Nanobody mutations against the MSP domain of human VAPA

The binder covered a patch of beta strands, with a short helix and neighbouring loops, on the MSP domain of human vesicle-associated membrane protein-associated protein A (VAPA). This surface offered lysines, arginines and backbone groups free to form hydrogen bonds.

Target sequence: ILVLDPPTDLKFKGPFTDVVTTNLKLRNPSDRKVCFKVKTTAPRRYCVRPNSGIIDPGSTVTVSVMLQPFDYDPNEKSKHKFMVQTIFAPPNTSDMEAVWKEAKPDELMDSKLRCVFE

Starting nanobody: ELQLVESGGGLVQAGGSLTVSCAASGDISSLYAMGWSRQAPGKERELVAEIFFVGLAFYADTVKGRFTISRDNAKNTLYLQMNSLKPEDTAMYYCAAQEMEGFTQYQHWGQGTQVTVSG

All structures and rankings were computed with a structure prediction model rather than measured. Numbering runs sequentially along each chain and follows no antibody scheme.

In the starting binder, Tyr32 of CDR1 hydrogen-bonded to the backbone of target Tyr46 and Val48. In CDR2, Glu50, Phe52 and Phe58 gathered around target Arg49, while CDR3 reached target Lys37, Arg44 and Asn51. Each candidate was made by mutating the template, the best binder so far, and was ranked against it.

The first candidate combined Tyr32 to His, Val54 to Tyr and Gly102 to Glu, and ranked far lower. Histidine probably could not reach the target backbone as tyrosine had, but the model gave no reliable pose, and the effects of the mutations could not be separated.

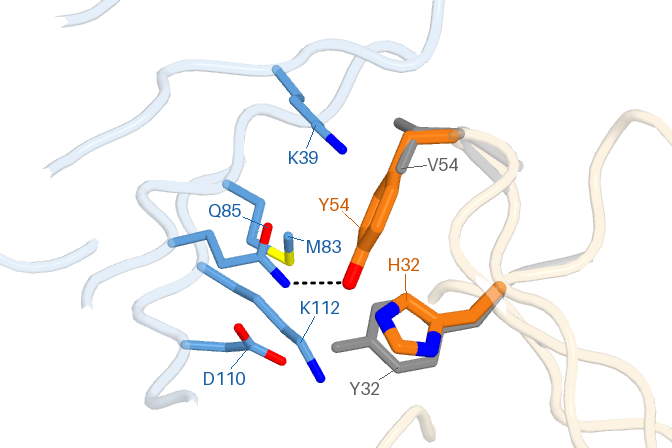
Tyr32 to His and Val54 to Tyr, with the old binder overlaid on the new pose, old side chains gray, new ones orange, and target residues including Lys39, Met83 and Gln85 blue. Only one of the repeated predictions is pictured each time, with dashes for its possible hydrogen bonds; a bond that most other predictions lack is treated as absent in the text.

Tyr32 to Ile alone ranked far lower. The binder could no longer be placed with confidence. Isoleucine has neither ring nor hydroxyl, which suggested that tyrosine's packing on target Tyr46 and its bonds to the backbone anchored the interface.

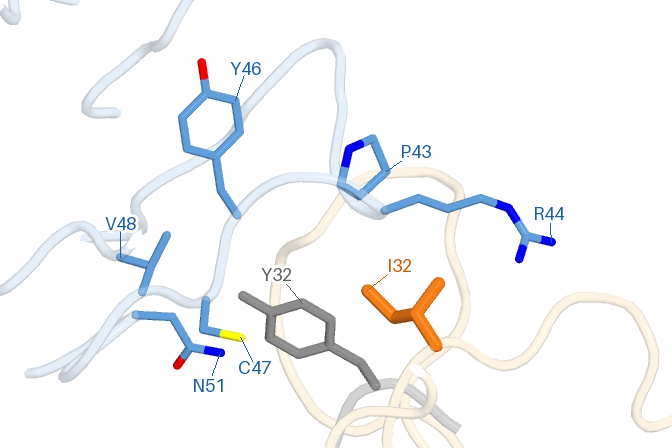
Tyr32 to Ile beside target Tyr46, Cys47 and Val48.

With Phe53 to Met, Gly102 to Met and Thr104 to Trp, the design ranked slightly lower. In CDR3, Trp104 lay against target Lys37 and Lys39 and bonded through its backbone to target Ser52, while binder Phe103 gained contact with target Thr40 and Pro43. However, Met102 found no steady partner and Met53 only grazed target Arg44, a loss of packing that may have offset the gains.

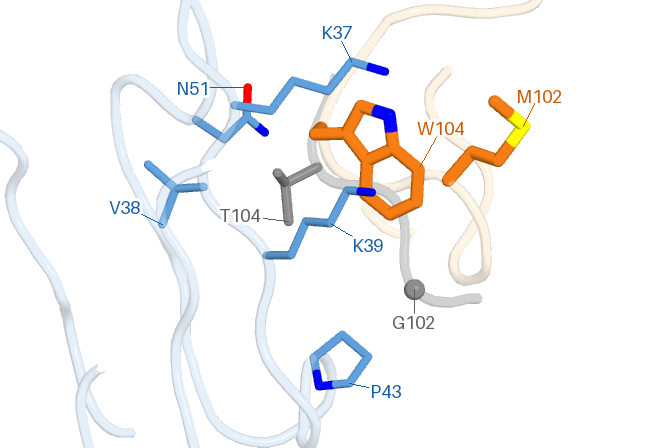
Thr104 to Trp and Gly102 to Met near target Lys37, Lys39 and Pro43.

Tyr32 to Phe, Phe52 to Asn and Phe53 to Gln together ranked far lower, and the pose was uncertain. The binder lost the Tyr32 hydroxyl and the rings that had covered target Arg44, Cys47, Val48 and Arg49. Any of these losses could have mattered.

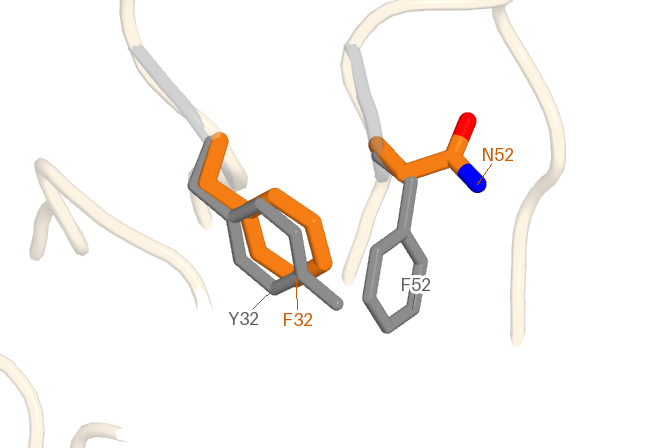
Tyr32 to Phe and Phe52 to Asn, with the old binder overlaid on the new pose.

Phe53 to His left the rank about the same. Histidine kept a flat ring against target Arg44 and added hydrogen bonds to the backbone of target Pro43 and Arg44. Binder Leu56 and Phe103 also gained packing, yet the extra contacts brought no clear benefit, and the template stayed.

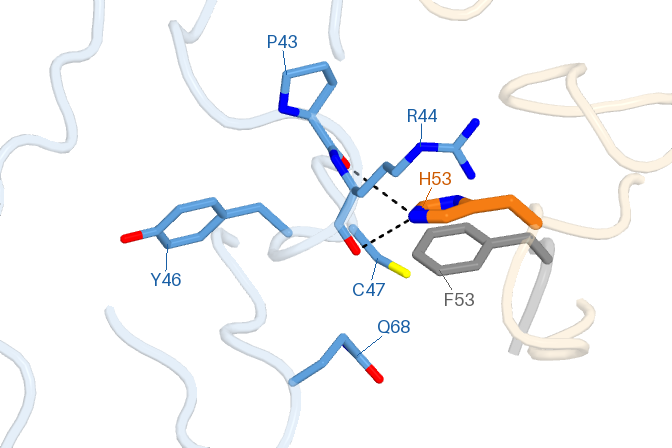
Phe53 to His beside target Pro43 and Arg44.

A candidate carrying Glu50 to Asp, Phe52 to Tyr and Thr104 to Asn ranked far lower. No dependable pose emerged. Thr104 had hardly touched the target, but Glu50 and Phe52 had both held target Arg49, so a shorter acid or an added hydroxyl may have disturbed a close fit.

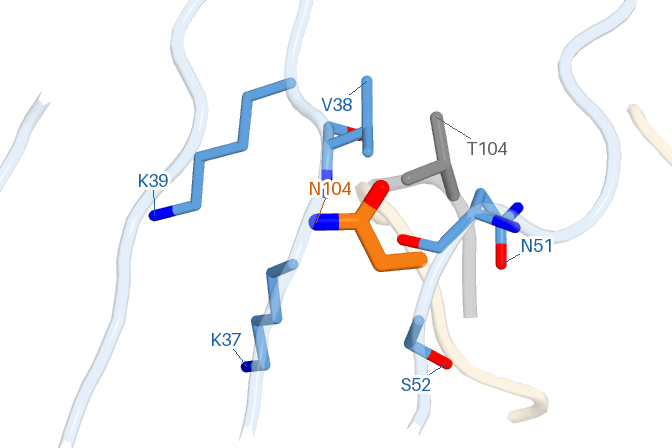
Thr104 to Asn near target Val38, Lys39 and Asn51.

Phe103 to Tyr, in CDR3, ranked lower. The phenylalanine had made no steady contact and the new pose was unreliable, so the contacts did not explain the result.

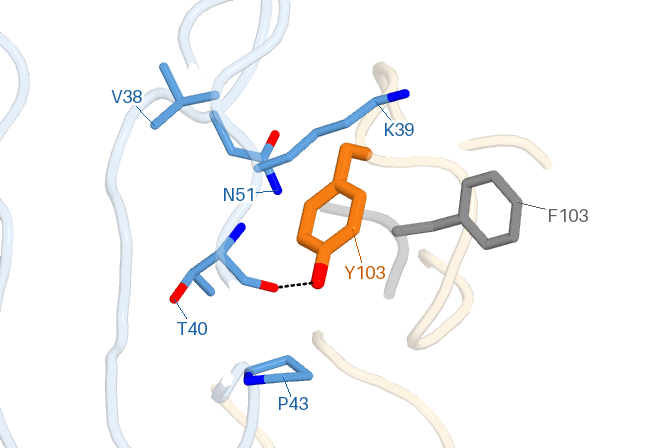
Phe103 to Tyr near target Lys39, Thr40 and Pro43.

Combining Phe53 to Gln, Val54 to Tyr and Leu56 to Thr in CDR2 gave a far lower rank. Phe53 had rested on target Arg44 and Val54 on target Gln68, with Leu56 at the fringe. Lost hydrophobic surface or crowding by tyrosine were possible causes, though there was no trustworthy pose to check.

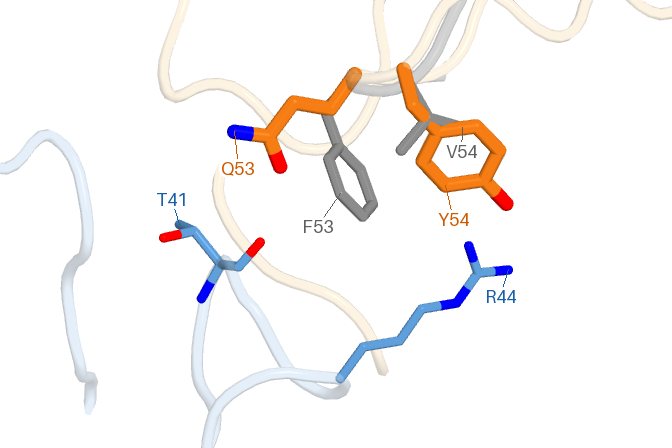
Phe53 to Gln and Val54 to Tyr near target Thr41 and Arg44, with the old binder overlaid on the new pose.

Phe58 to Thr ranked lower and left the binder's placement in doubt. The ring had spanned target Arg49 and Met66, and threonine was probably too small to cover those long side chains.

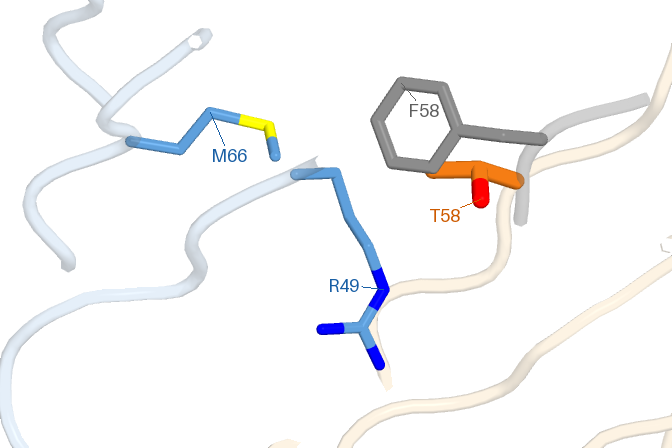
Phe58 to Thr beside target Arg49 and Met66.

After Val54 to Tyr, Glu101 to Tyr and Gln105 to Leu, the design ranked far lower. The mutations replaced the side chains that had met target Gln68 and Lys37, and no clear pose remained. Every candidate with Tyr54 had fared badly, although it was never tested alone.

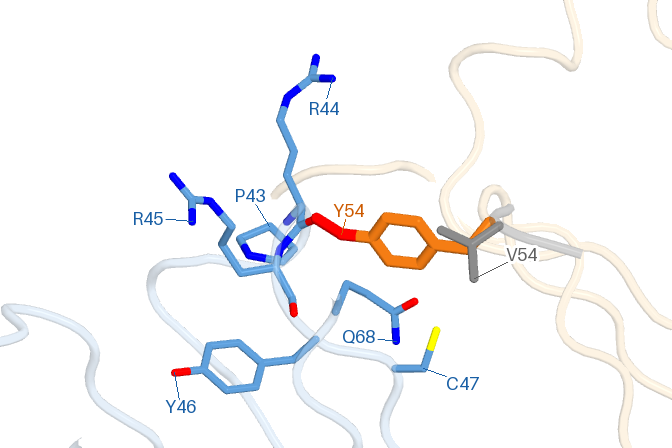
Val54 to Tyr near target Arg44, Cys47 and Gln68.

Phe53 to Tyr ranked about level with the template and was not kept. The ring stayed on target Arg44 and added a hydrogen bond to its backbone. Elsewhere, binder Thr104 engaged target Val38 and Asn51, and binder Trp109 bonded to target Glu97. As with histidine, the ring seemed to matter more than added polar groups.

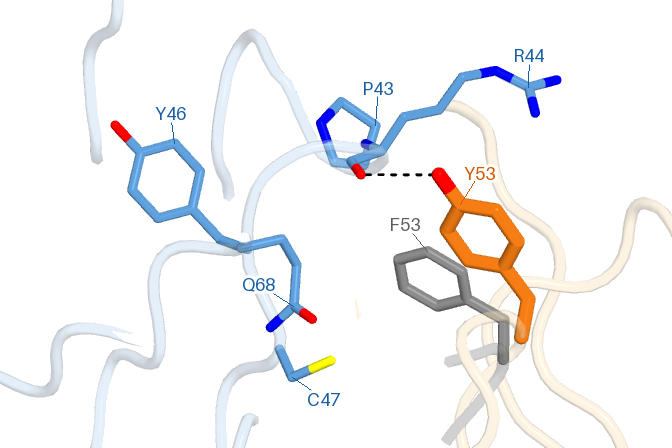
Phe53 to Tyr beside target Pro43 and Arg44.

The combination of Phe58 to Glu, Tyr59 to Glu and Glu101 to Tyr ranked far lower, without a credible pose. Tyr59 had only brushed target Arg49, and Glu101 had no steady partner. Extra acids near that arginine apparently could not replace the Phe58 ring, in keeping with the threonine result.

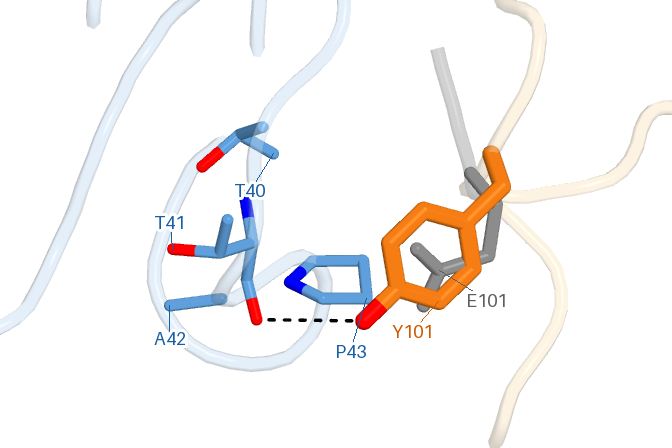
Glu101 to Tyr near target Thr40, Thr41 and Pro43, with the old binder overlaid on the new pose.

Phe53 to His, Glu101 to Asp and Phe103 to Tyr together ranked higher and became the template. His53 again bonded to the backbone of target Pro43 and Arg44, and Tyr103 now lay against target Lys39, whose long hydrocarbon stem suits a ring. Asp101 made no steady contact. Neither His53 nor Tyr103 had helped alone, so the gain seemed to depend on Asp101 or on the combination.

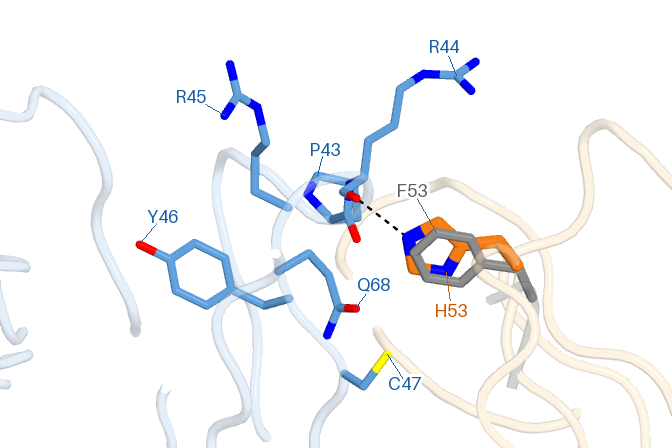
Phe53 to His among target Pro43, Arg44 and Tyr46.

On this template, Tyr32 to Met, His53 to Tyr and Val54 to Gln ranked far lower. The pose was unresolved. Because Tyr53 had been tolerated earlier, suspicion fell on methionine's inability to make the backbone bonds of Tyr32, although replacing the valine beside target Gln68 may have contributed.

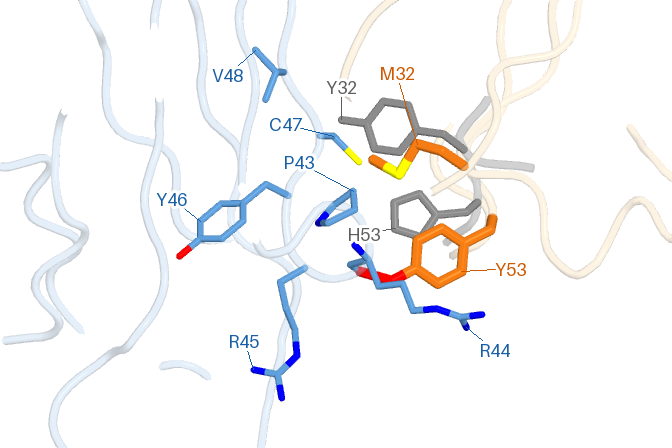
Tyr32 to Met and His53 to Tyr near target Arg44, Tyr46 and Val48.

Glu50 to Met by itself sent the rank far lower. A neutral side chain could not keep the salt bridge to target Arg49, and the model found no convincing placement. The charge pair appeared to be another anchor.

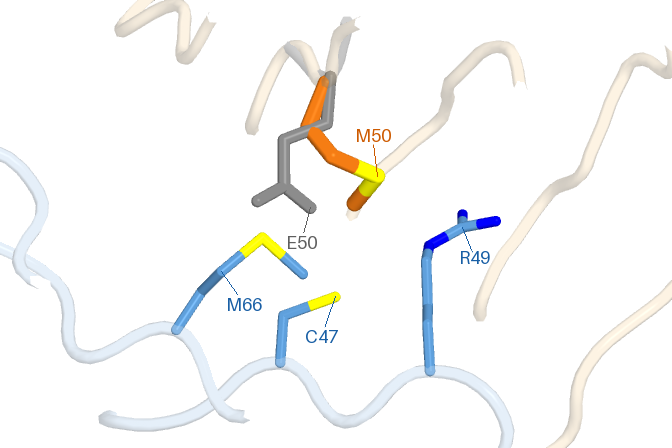
Glu50 to Met near target Cys47, Arg49 and Met66, with the old binder overlaid on the new pose.

His53 to Phe, a reversion, ranked higher and was carried forward. The ring still rested on target Arg44, but histidine's hydrogen bonds were gone and binder Phe52 lost its packing on target Arg49, so the contacts did not account for the gain. This template differed from the lower-ranking Phe103 to Tyr candidate only by Asp101. The shorter acid therefore helped in that setting, perhaps by shaping CDR3.

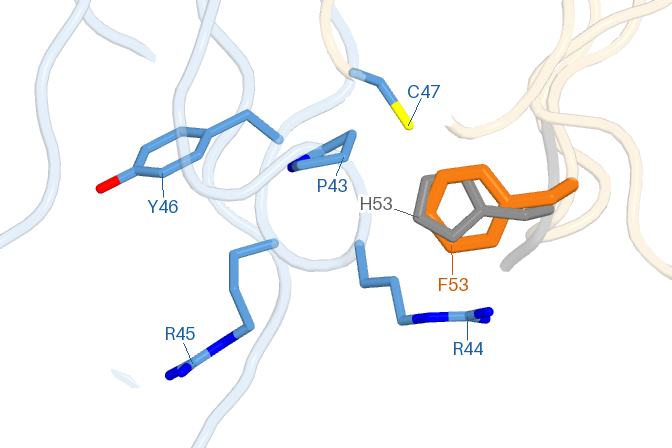
His53 to Phe beside target Pro43, Arg44 and Cys47.

With Gln98 to Glu, Gly102 to Leu and Gln105 to Tyr, the candidate ranked lower. Glu98 kept a hydrogen bond to target Asn51 and added a salt bridge to target Arg49. Leu102 exchanged a backbone bond with target Thr40 for one with Lys37, and Tyr105 left that lysine for target Arg49 and Ser52. The pose shifted, costing binder Tyr32 its packing on target Pro43 and Tyr46, and binder Phe58 its packing on target Arg49. Those losses may have outweighed the new contacts.

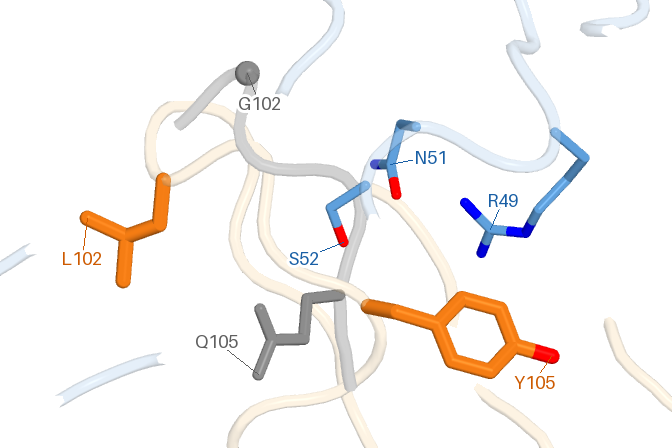
Gln105 to Tyr and Gly102 to Leu near target Arg49, Asn51 and Ser52, with the old binder overlaid on the new pose.

Tyr32 to Val, Gln98 to Asn and Met100 to Asp ranked far lower as a set, leaving no firm pose. Valine could not supply the bonds of Tyr32, asparagine may have fallen short of target Asn51, and aspartate lacked the nonpolar length that had covered target Pro43 and Arg44. Their separate costs were unknown.

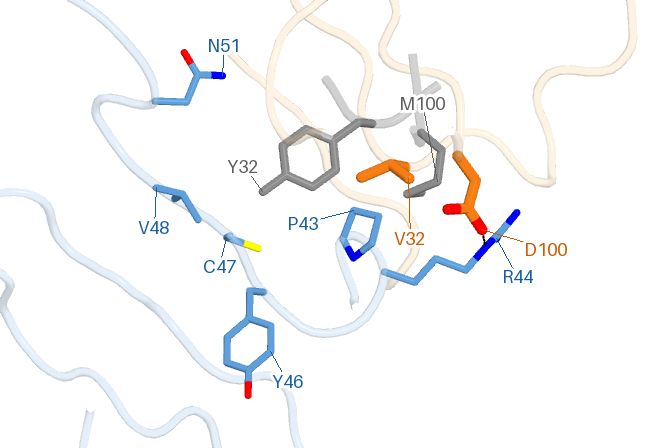
Tyr32 to Val and Met100 to Asp near target Pro43, Arg44 and Tyr46.

A candidate carrying Ala57 to Thr, Gly102 to Arg and Gln105 to Gly ranked higher and became the template. Arg102 traded glycine's backbone bond with target Thr40 for a salt bridge to target Glu97, on a helix. Gly105 bonded through its backbone to target Ser52, and binder Tyr103 took over the packing on target Lys37, perhaps using room that glutamine had vacated. Thr57 had no steady contact, and binder Tyr32 lost packing but kept its hydrogen bonds. No single mutation could be given the credit.

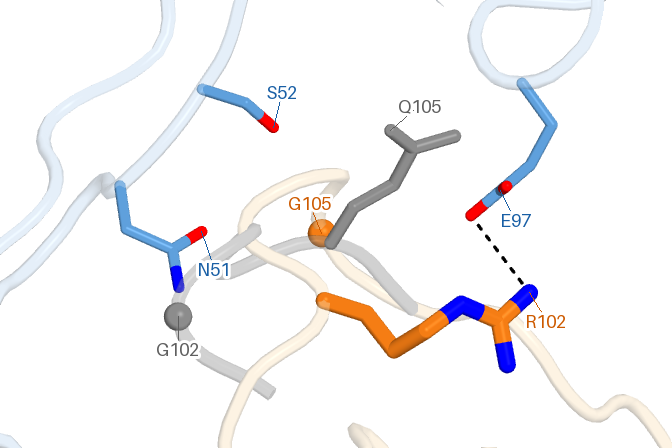
Gly102 to Arg and Gln105 to Gly near target Asn51, Ser52 and Glu97, with the old binder overlaid on the new pose.

That candidate was the best overall, carrying Ala57 to Thr, Glu101 to Asp, Gly102 to Arg, Phe103 to Tyr and Gln105 to Gly. It ranked far higher than the start, and its predicted interface was moderately confident.

Final nanobody: ELQLVESGGGLVQAGGSLTVSCAASGDISSLYAMGWSRQAPGKERELVAEIFFVGLTFYADTVKGRFTISRDNAKNTLYLQMNSLKPEDTAMYYCAAQEMDRYTGYQHWGQGTQVTVSG

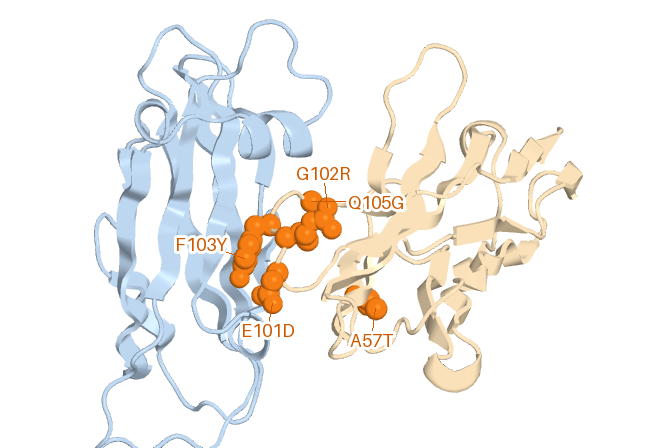
The final complex, with the target pale blue, the binder pale orange and side chains that differ from the start as orange spheres.

Against this target, the predictions favored a binder with Tyr32 bonding to the backbone of target Tyr46 and Val48, Glu50 pairing with target Arg49, and Phe58 covering target Arg49 and Met66. Single mutations supported each choice. Binder position 53 suited an aromatic ring against target Arg44, with phenylalanine preferred to histidine once CDR3 had changed. Binder Phe52, Val54 and Met100 supplied nonpolar packing and Gln98 a hydrogen bond, though these were only tested in groups. In CDR3, the favored combination was Asp101, Arg102 facing target Glu97, Tyr103 lying along target Lys37 to Thr40, and a small Gly105 beside target Ser52. The predictions argued against replacing Tyr32, neutralizing Glu50, stripping the rings from CDR2, or adding contacts that shifted the binder away from these anchors.